Side-chain swaps in a minibinder against an HPr domain-containing protein

The target was an HPr domain-containing protein from Alphaproteobacteria.

Target sequence: MSDTQPTGSPNAQGADGPLTRELQIVNKKGLHARASAKFVQCVERFQSQVTVTRANETVGGTSIMGLMMLAAAPGTTITVVAKGKDAAQAMDAIAALVSGRFGEEE

Starting binder sequence: SRKEEKEEELEKLLDALEDKVRFIRDEFAANKDGDELSPSTLKLIRDFQKEFNKNVKKIIKLLKEIEEEEED

The predicted pose of the binder on its target:
């Protein structure tokens, strides 16, 4: 790269957005209270806005109550949208959390 | 131990949250006609939201503390 930017600001991540992914719930208990709390804890690490949709209901990714109200059972799919400067990193972390069963053994 | 005490406290908070959220979901399902809920149900929801906001912060804090302790 011949083009040097002085300090500052890295748009190095190419803030694409909004990003949308469909993630399958794979933990036995689904989006119950602990899983929902871990979802929110994950989202709060990032500076992107996250929403989650199931069955035509959309809730904020920082709302434990909202996530629980979706009642996403194992085998169901949630649609996650992330928008913001770290949306790709947020989405990758969310996908890893969900595929990893929210850290639950089953 | 400290981890066991935090886990017990967390489980009590999560159980209470599960019960209240299930009640609210059932109330919405039963009263979706016309989008109106009874005044007593609305008060319960408002009271729960106030307690929930306080408990959410405690739940997130307990999760972080449990994760920071070693698991064997």

Every structure and outcome described here came from a computed prediction of the interface, and none was measured in a laboratory.

The first design carried the swap K64A in the binder's second helix, and it performed about the same in silico as the starting sequence. The lysine had only grazed the target's Q41, and the alanine did likewise. A long, charged side chain could be cut to a methyl group at no evident cost, which suggested that it contributed little. The starting sequence remained the incumbent, the best design so far and the basis for the next.

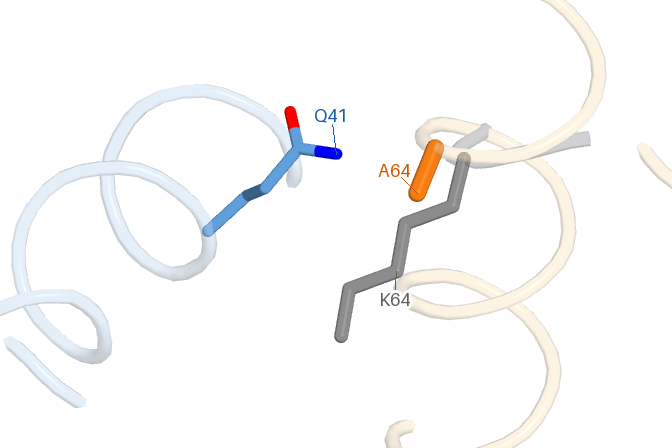
The binder's K64A swap beside target Q41, with the old side chain in gray, the new one in orange and the target in blue. Throughout, dashed lines are the polar contacts of just the one model drawn; the description keeps to bonds found in a majority of the models.

Combining I59V, L63F and E67L in the second helix gave a design expected to be a much weaker binder. In the incumbent, L63 rested against the target's A37, K38 and Q41, while I59 and E67 only brushed A37 and Q41, respectively. The variant could not be placed on the target with confidence, so its contacts were unknown. A rigid phenyl ring may have been too bulky for the leucine's place, but the other swaps could also have been responsible. None was kept.

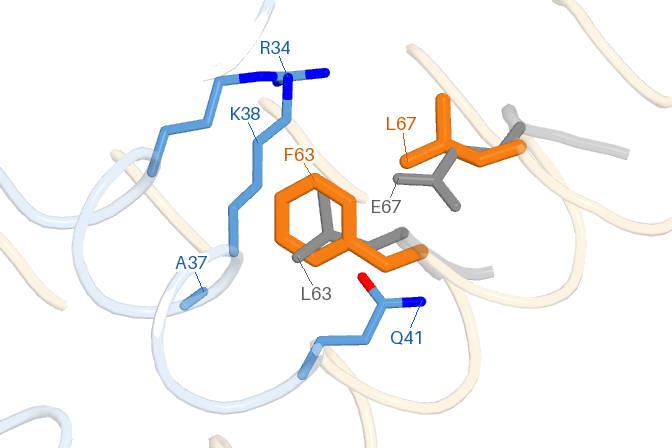
The binder's L63F and E67L swaps, with target R34, A37, K38 and Q41.

The next design brought together E7D, L10E and I59L, and it underperformed the incumbent by a wide margin in silico. On the binder's first helix, E7 had formed a salt bridge with the target's R34, and L10 had lain at the edge of the same arginine. I59 had lightly touched target A37. No reliable pose emerged. Aspartate keeps glutamate's charge with less reach, and a glutamate at position 10 puts charge where a leucine may have helped hold the helices together. Either could have mattered, as could the altered branching at 59.

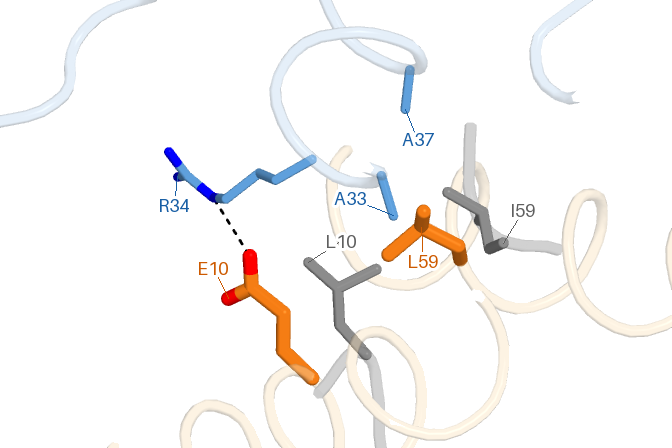
The binder's I59L and L10E swaps, with target A33, R34 and A37.

With L10M, V56Y and L63F, the design was expected to bind far more weakly than the incumbent. The binder's V56 had sat against the target's I64, a pairing of small, branched hydrocarbon side chains, while L63 covered target A37, K38 and Q41 and L10 skimmed R34. The prediction settled on no dependable arrangement. Placing two aromatic rings on the contact face of one helix plausibly held it away from the target, although neither was tested alone.

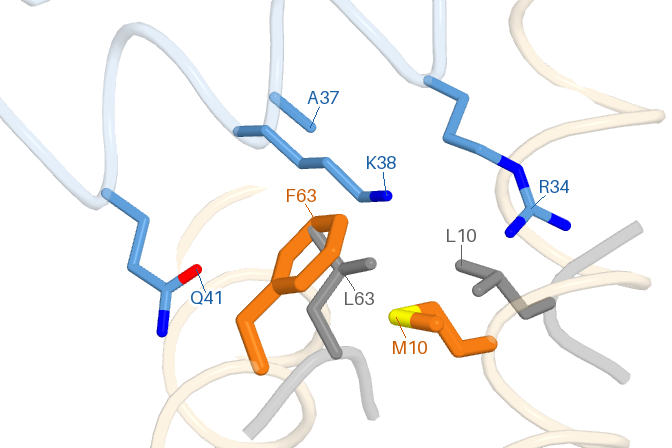
The binder's L63F and L10M swaps, with target R34, A37, K38 and Q41.

E18L, R25A and L63M together underperformed heavily in silico. The binder's E18 had lain against the target's H32, A33 and M68 and made a hydrogen bond to the backbone of A33. Binder R25 had hydrogen-bonded to the backbone of target M68 while leaning on M69 and A71. Leucine and alanine side chains can make neither bond, and the leucine over target A37 was replaced as well. With no trustworthy pose, the loss could not be divided among the swaps, and the starting sequence stayed in place.

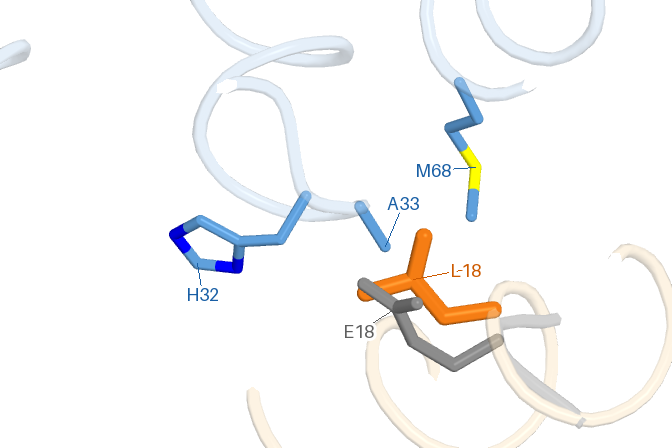
The binder's E18L swap, with the variant laid onto the earlier design's pose, beside target H32, A33 and M68.

The single swap F52H, in the second helix, outperformed the incumbent in silico. Phenylalanine had packed against the target's I64 and M65, and histidine met the same residues, so the contacts did not explain the gain. Histidine retains a flat ring but is smaller and more polar, which may have suited a partly exposed site beside those hydrophobic side chains. Because it came alone, this swap could be credited with the improvement. The design became the incumbent, and H52 was carried forward.

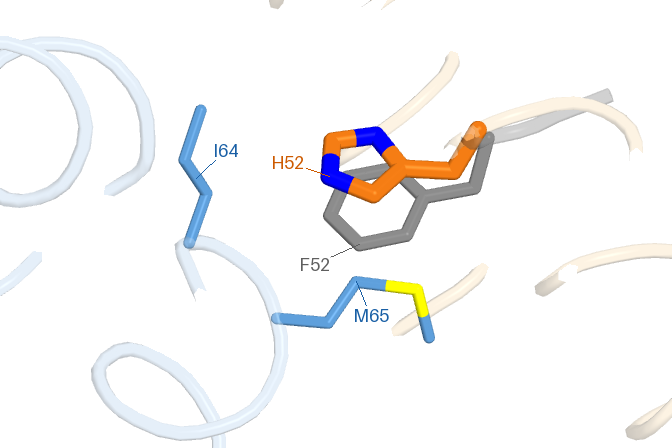
The binder's F52H swap, with target I64 and M65.

When L63M was made by itself on the new incumbent, the result was expected to be a weaker binder. Methionine lay against the target's A37 and K38, just as leucine did in this incumbent. Elsewhere, however, the binder's E18 no longer packed against target A33, and H52 lost its contact with target I64. The longer, more flexible side chain may have shifted how both helices were seated, showing that a swap can preserve its own contacts while loosening distant ones. Leucine was retained.

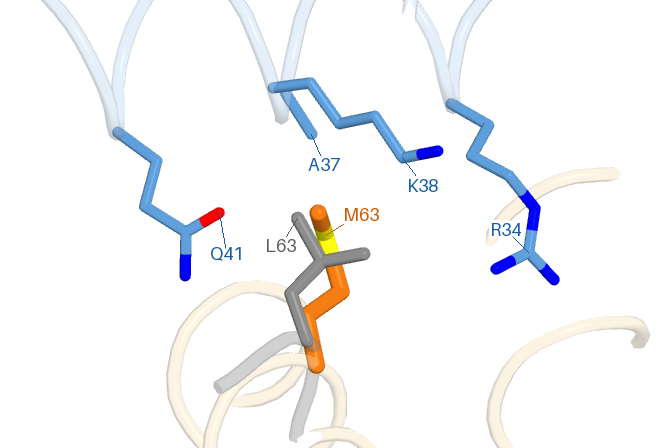
The binder's L63M swap, with target R34, A37, K38 and Q41.

A design with E18D, V21L and I59V underperformed severely in silico. In the incumbent, E18 bonded to the backbone of the target's A33 and lay against A33 and M68, V21 nestled against target M65 and M68, and I59 was at the fringe of target A37 and I64. The variant's position on the target was left uncertain. Each swap looked conservative, differing by one methylene group, yet shortening one side chain while enlarging its neighbour a turn away could have spoiled the fit around M68. A part for position 59 could not be excluded.

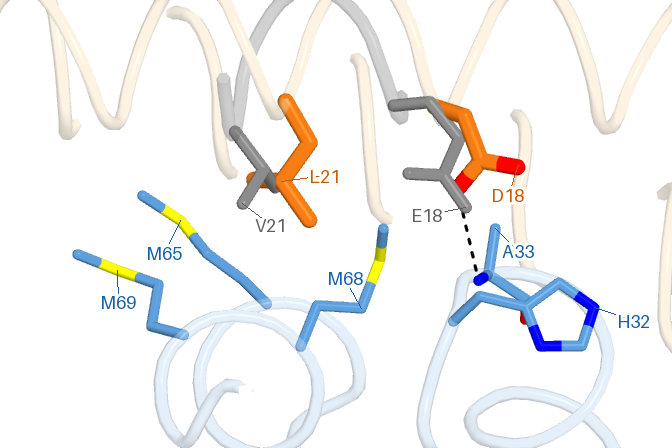
The binder's E18D and V21L swaps, with target H32, A33, M65, M68 and M69.

The swaps E18V, R25W and H52S produced a design expected to bind more weakly than the incumbent. Valine at binder position 18 still met the target's M68 but lost both the hydrogen bond and the packing at A33. Tryptophan lay on target M69, as arginine had. Serine at 52 gave up target I64 and only just reached M65. The losses at 18 and 52 seemed likelier causes than the tryptophan, though the design did not separate them, and it was set aside.

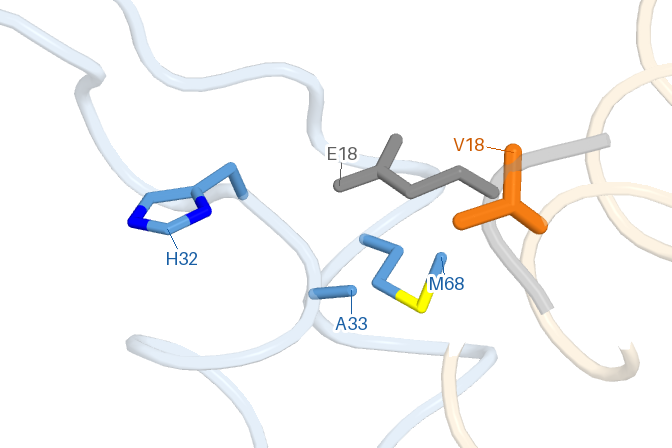
The binder's E18V swap, with target H32, A33 and M68.

Next came E18D, I59T and K64S, which underperformed the incumbent sharply in silico. The contacts gave little reason for so large a drop. Aspartate kept the backbone hydrogen bond to the target's A33 and the packing with A33 and M68, and the binder's S64 even gained a hydrogen bond to target Q41. Threonine at 59 still grazed target A37 but no longer reached I64. Every design that altered I59 had fared very poorly, so it may have supported the binder's own core, but it was never changed alone, and D18 was equally open to suspicion.

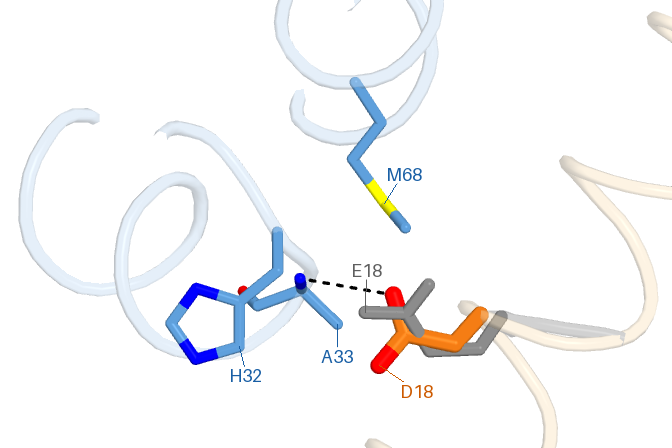
The binder's E18D swap, with target H32, A33 and M68.

Q49T, in the second helix, left the expected binding strength about where it was. In this incumbent the glutamine had no consistent contact with the target, and threonine made only a glancing one with target M65. The position appeared to lie at the rim of the interface, where either polar side chain would serve. Q49 stayed.

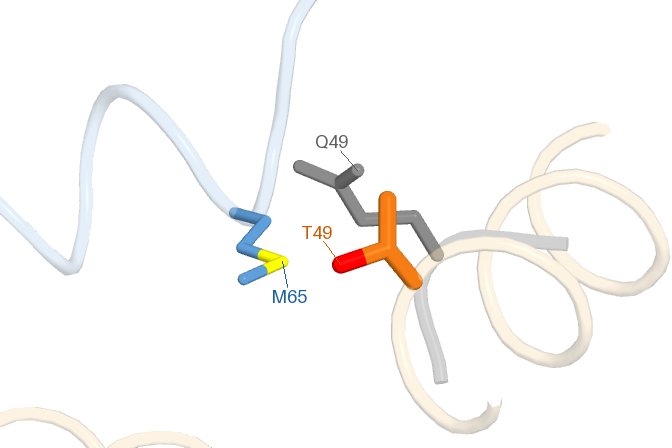
The binder's Q49T swap, with target M65.

The design carrying E67D matched the incumbent in silico and did not replace it. Near the end of the binder's second helix, glutamate had brushed the target's K38 and Q41, whereas the shorter aspartate brushed only Q41. An acid near a lysine can look important, but giving up this faint contact made no evident difference.

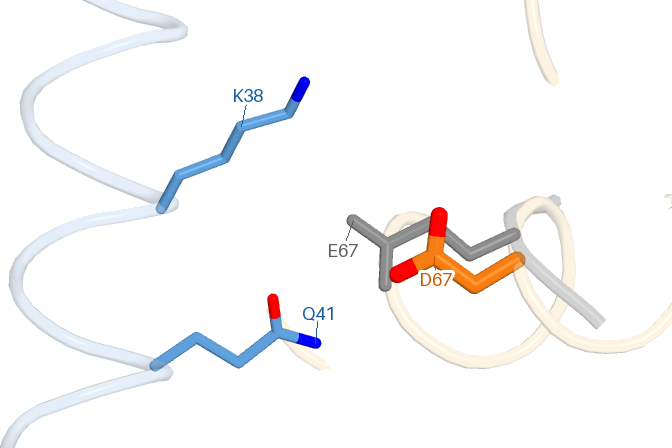
The binder's E67D swap, with target K38 and Q41.

Introducing L63H, K64H and E67W gave a design expected to be a far weaker binder. The binder's L63 had covered the target's A37 and K38, with K64 and E67 only loosely near target Q41. No credible pose was found once all three carried rings. Since positions 64 and 67 had tolerated smaller residues and 63 had not tolerated even methionine, losing the leucine was a reasonable suspect. Crowding by the other rings remained possible.

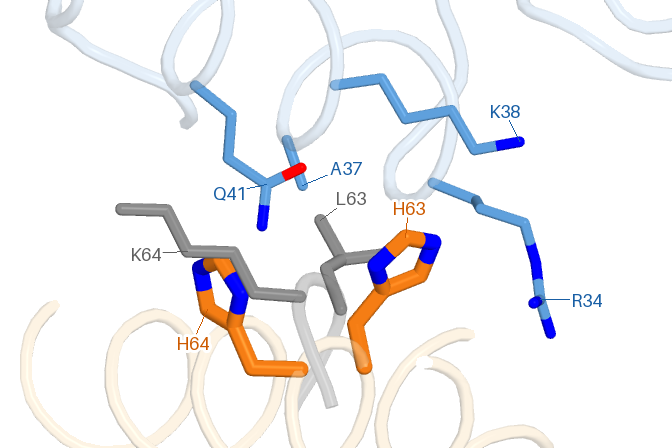
The binder's L63H and K64H swaps, with target R34, A37, K38 and Q41.

L14F, R25M and I60L in combination outperformed the incumbent in silico. On the first helix, phenylalanine kept the leucine's contacts with the target's A33 and R34 and extended to A37. Small alanine side chains leave room on a helix surface, and the larger ring may have filled it. Methionine at 25 lay against target M69, as arginine had, offering an uncharged partner to a hydrophobic residue. On the second helix, L60 preserved the isoleucine's contacts with target V40 and Q41, while the binder's H52 lost its packing on target M65. The added reach of F14 was the most visible gain, but no swap was isolated. All three passed into the new incumbent.

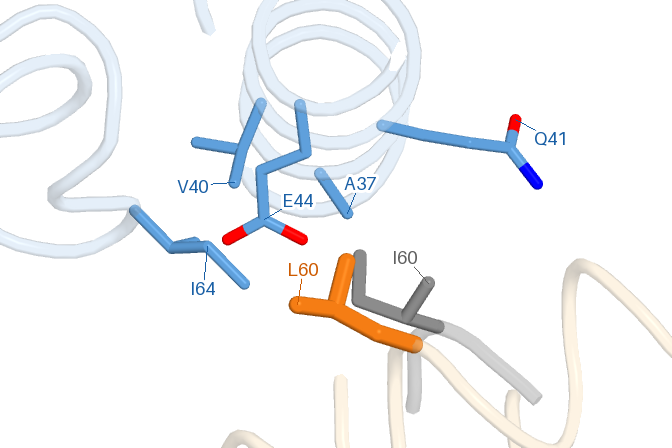
The binder's I60L swap, with target A37, V40, Q41, E44 and I64.

E18N was expected to be neither a stronger nor a weaker binder than this incumbent. Asparagine kept the hydrogen bond to the backbone of the target's A33 and the packing against that residue, but lost target M68. Meanwhile, the binder's L17 gained contact with target A33, and V21 lost target M65. A neutral amide could evidently stand in for the carboxylate, suggesting that hydrogen bonding mattered more here than charge. It also argued against shortness alone as the trouble with the D18 designs. E18 was kept.

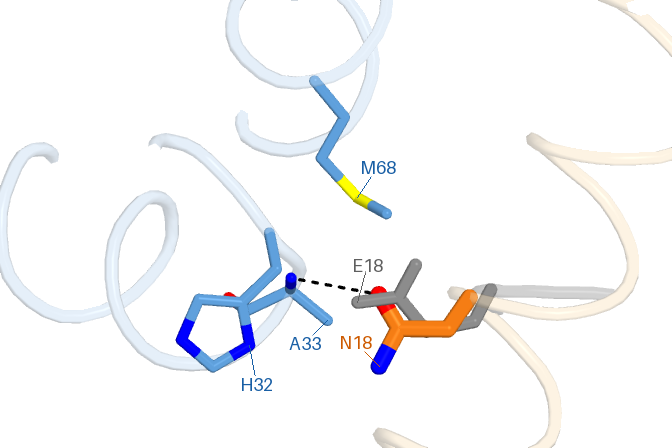
The binder's E18N swap, with target H32, A33 and M68.

A design with E11D, A30K and E71A ran level with the incumbent in silico. The binder's E11 had no stable target contact in the incumbent, whereas D11 formed a salt bridge with the target's R34. Positions 30 and 71 made no lasting contact before or after. The new bridge brought no net gain, perhaps because exposed ion pairs compete with water and binder E7 already paired with that arginine. These swaps were not adopted.

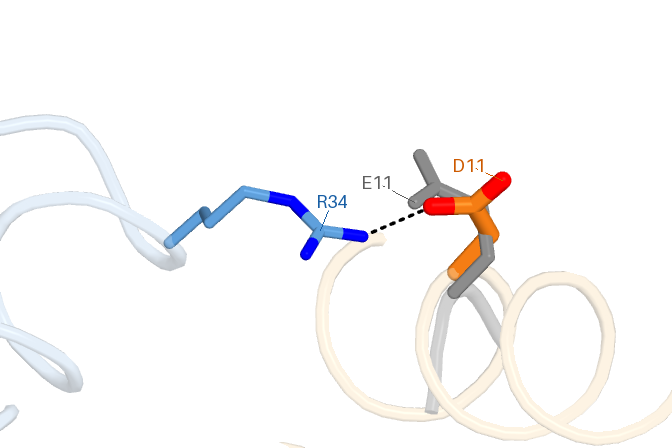
The binder's E11D swap, with target R34.

The best design overall therefore carried L14F, R25M, F52H and I60L. It far outperformed the starting sequence in silico, and its interface was predicted with confidence.

Final binder sequence: SRKEEKEEELEKLFDALEDKVRFIMDEFAANKDGDELSPSTLKLIRDFQKEHNKNVKKILKLLKEIEEEEED

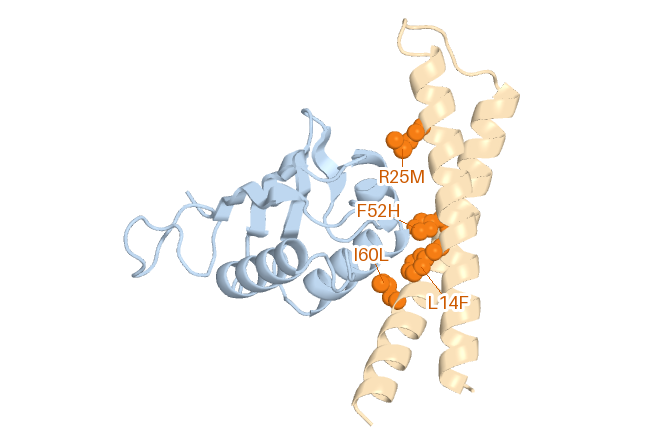
The whole final complex, with the target in pale blue, the binder in pale orange and the side chains that differ from the start as orange spheres.

For this target, the predictions favored a largely hydrophobic face spread over two helices. On the binder's first helix, F14 covered the target's A33, R34 and A37, while L17, V21, I24, M25 and F28 lined the methionine-rich patch of target M65, M68 and M69. Position 18 was best served by glutamate or asparagine bonding to the backbone of target A33, and E7 supplied a salt bridge to target R34. On the second helix, the favored arrangement placed histidine at 52 and valine at 56 against target I64, leucine at 60 against target V40 and Q41, and leucine at 63 over target A37.

The predictions argued most directly against methionine at binder position 63. They also disfavored combinations that put rings at 56 or 63, altered I59, placed aspartate or a hydrophobic residue at 18, or shrank 52 to serine, although individual blame there remained uncertain. Rim positions 11, 49, 64 and 67 accepted modest swaps, and extra polar contacts at the edge brought no predicted advantage in the designs that had them.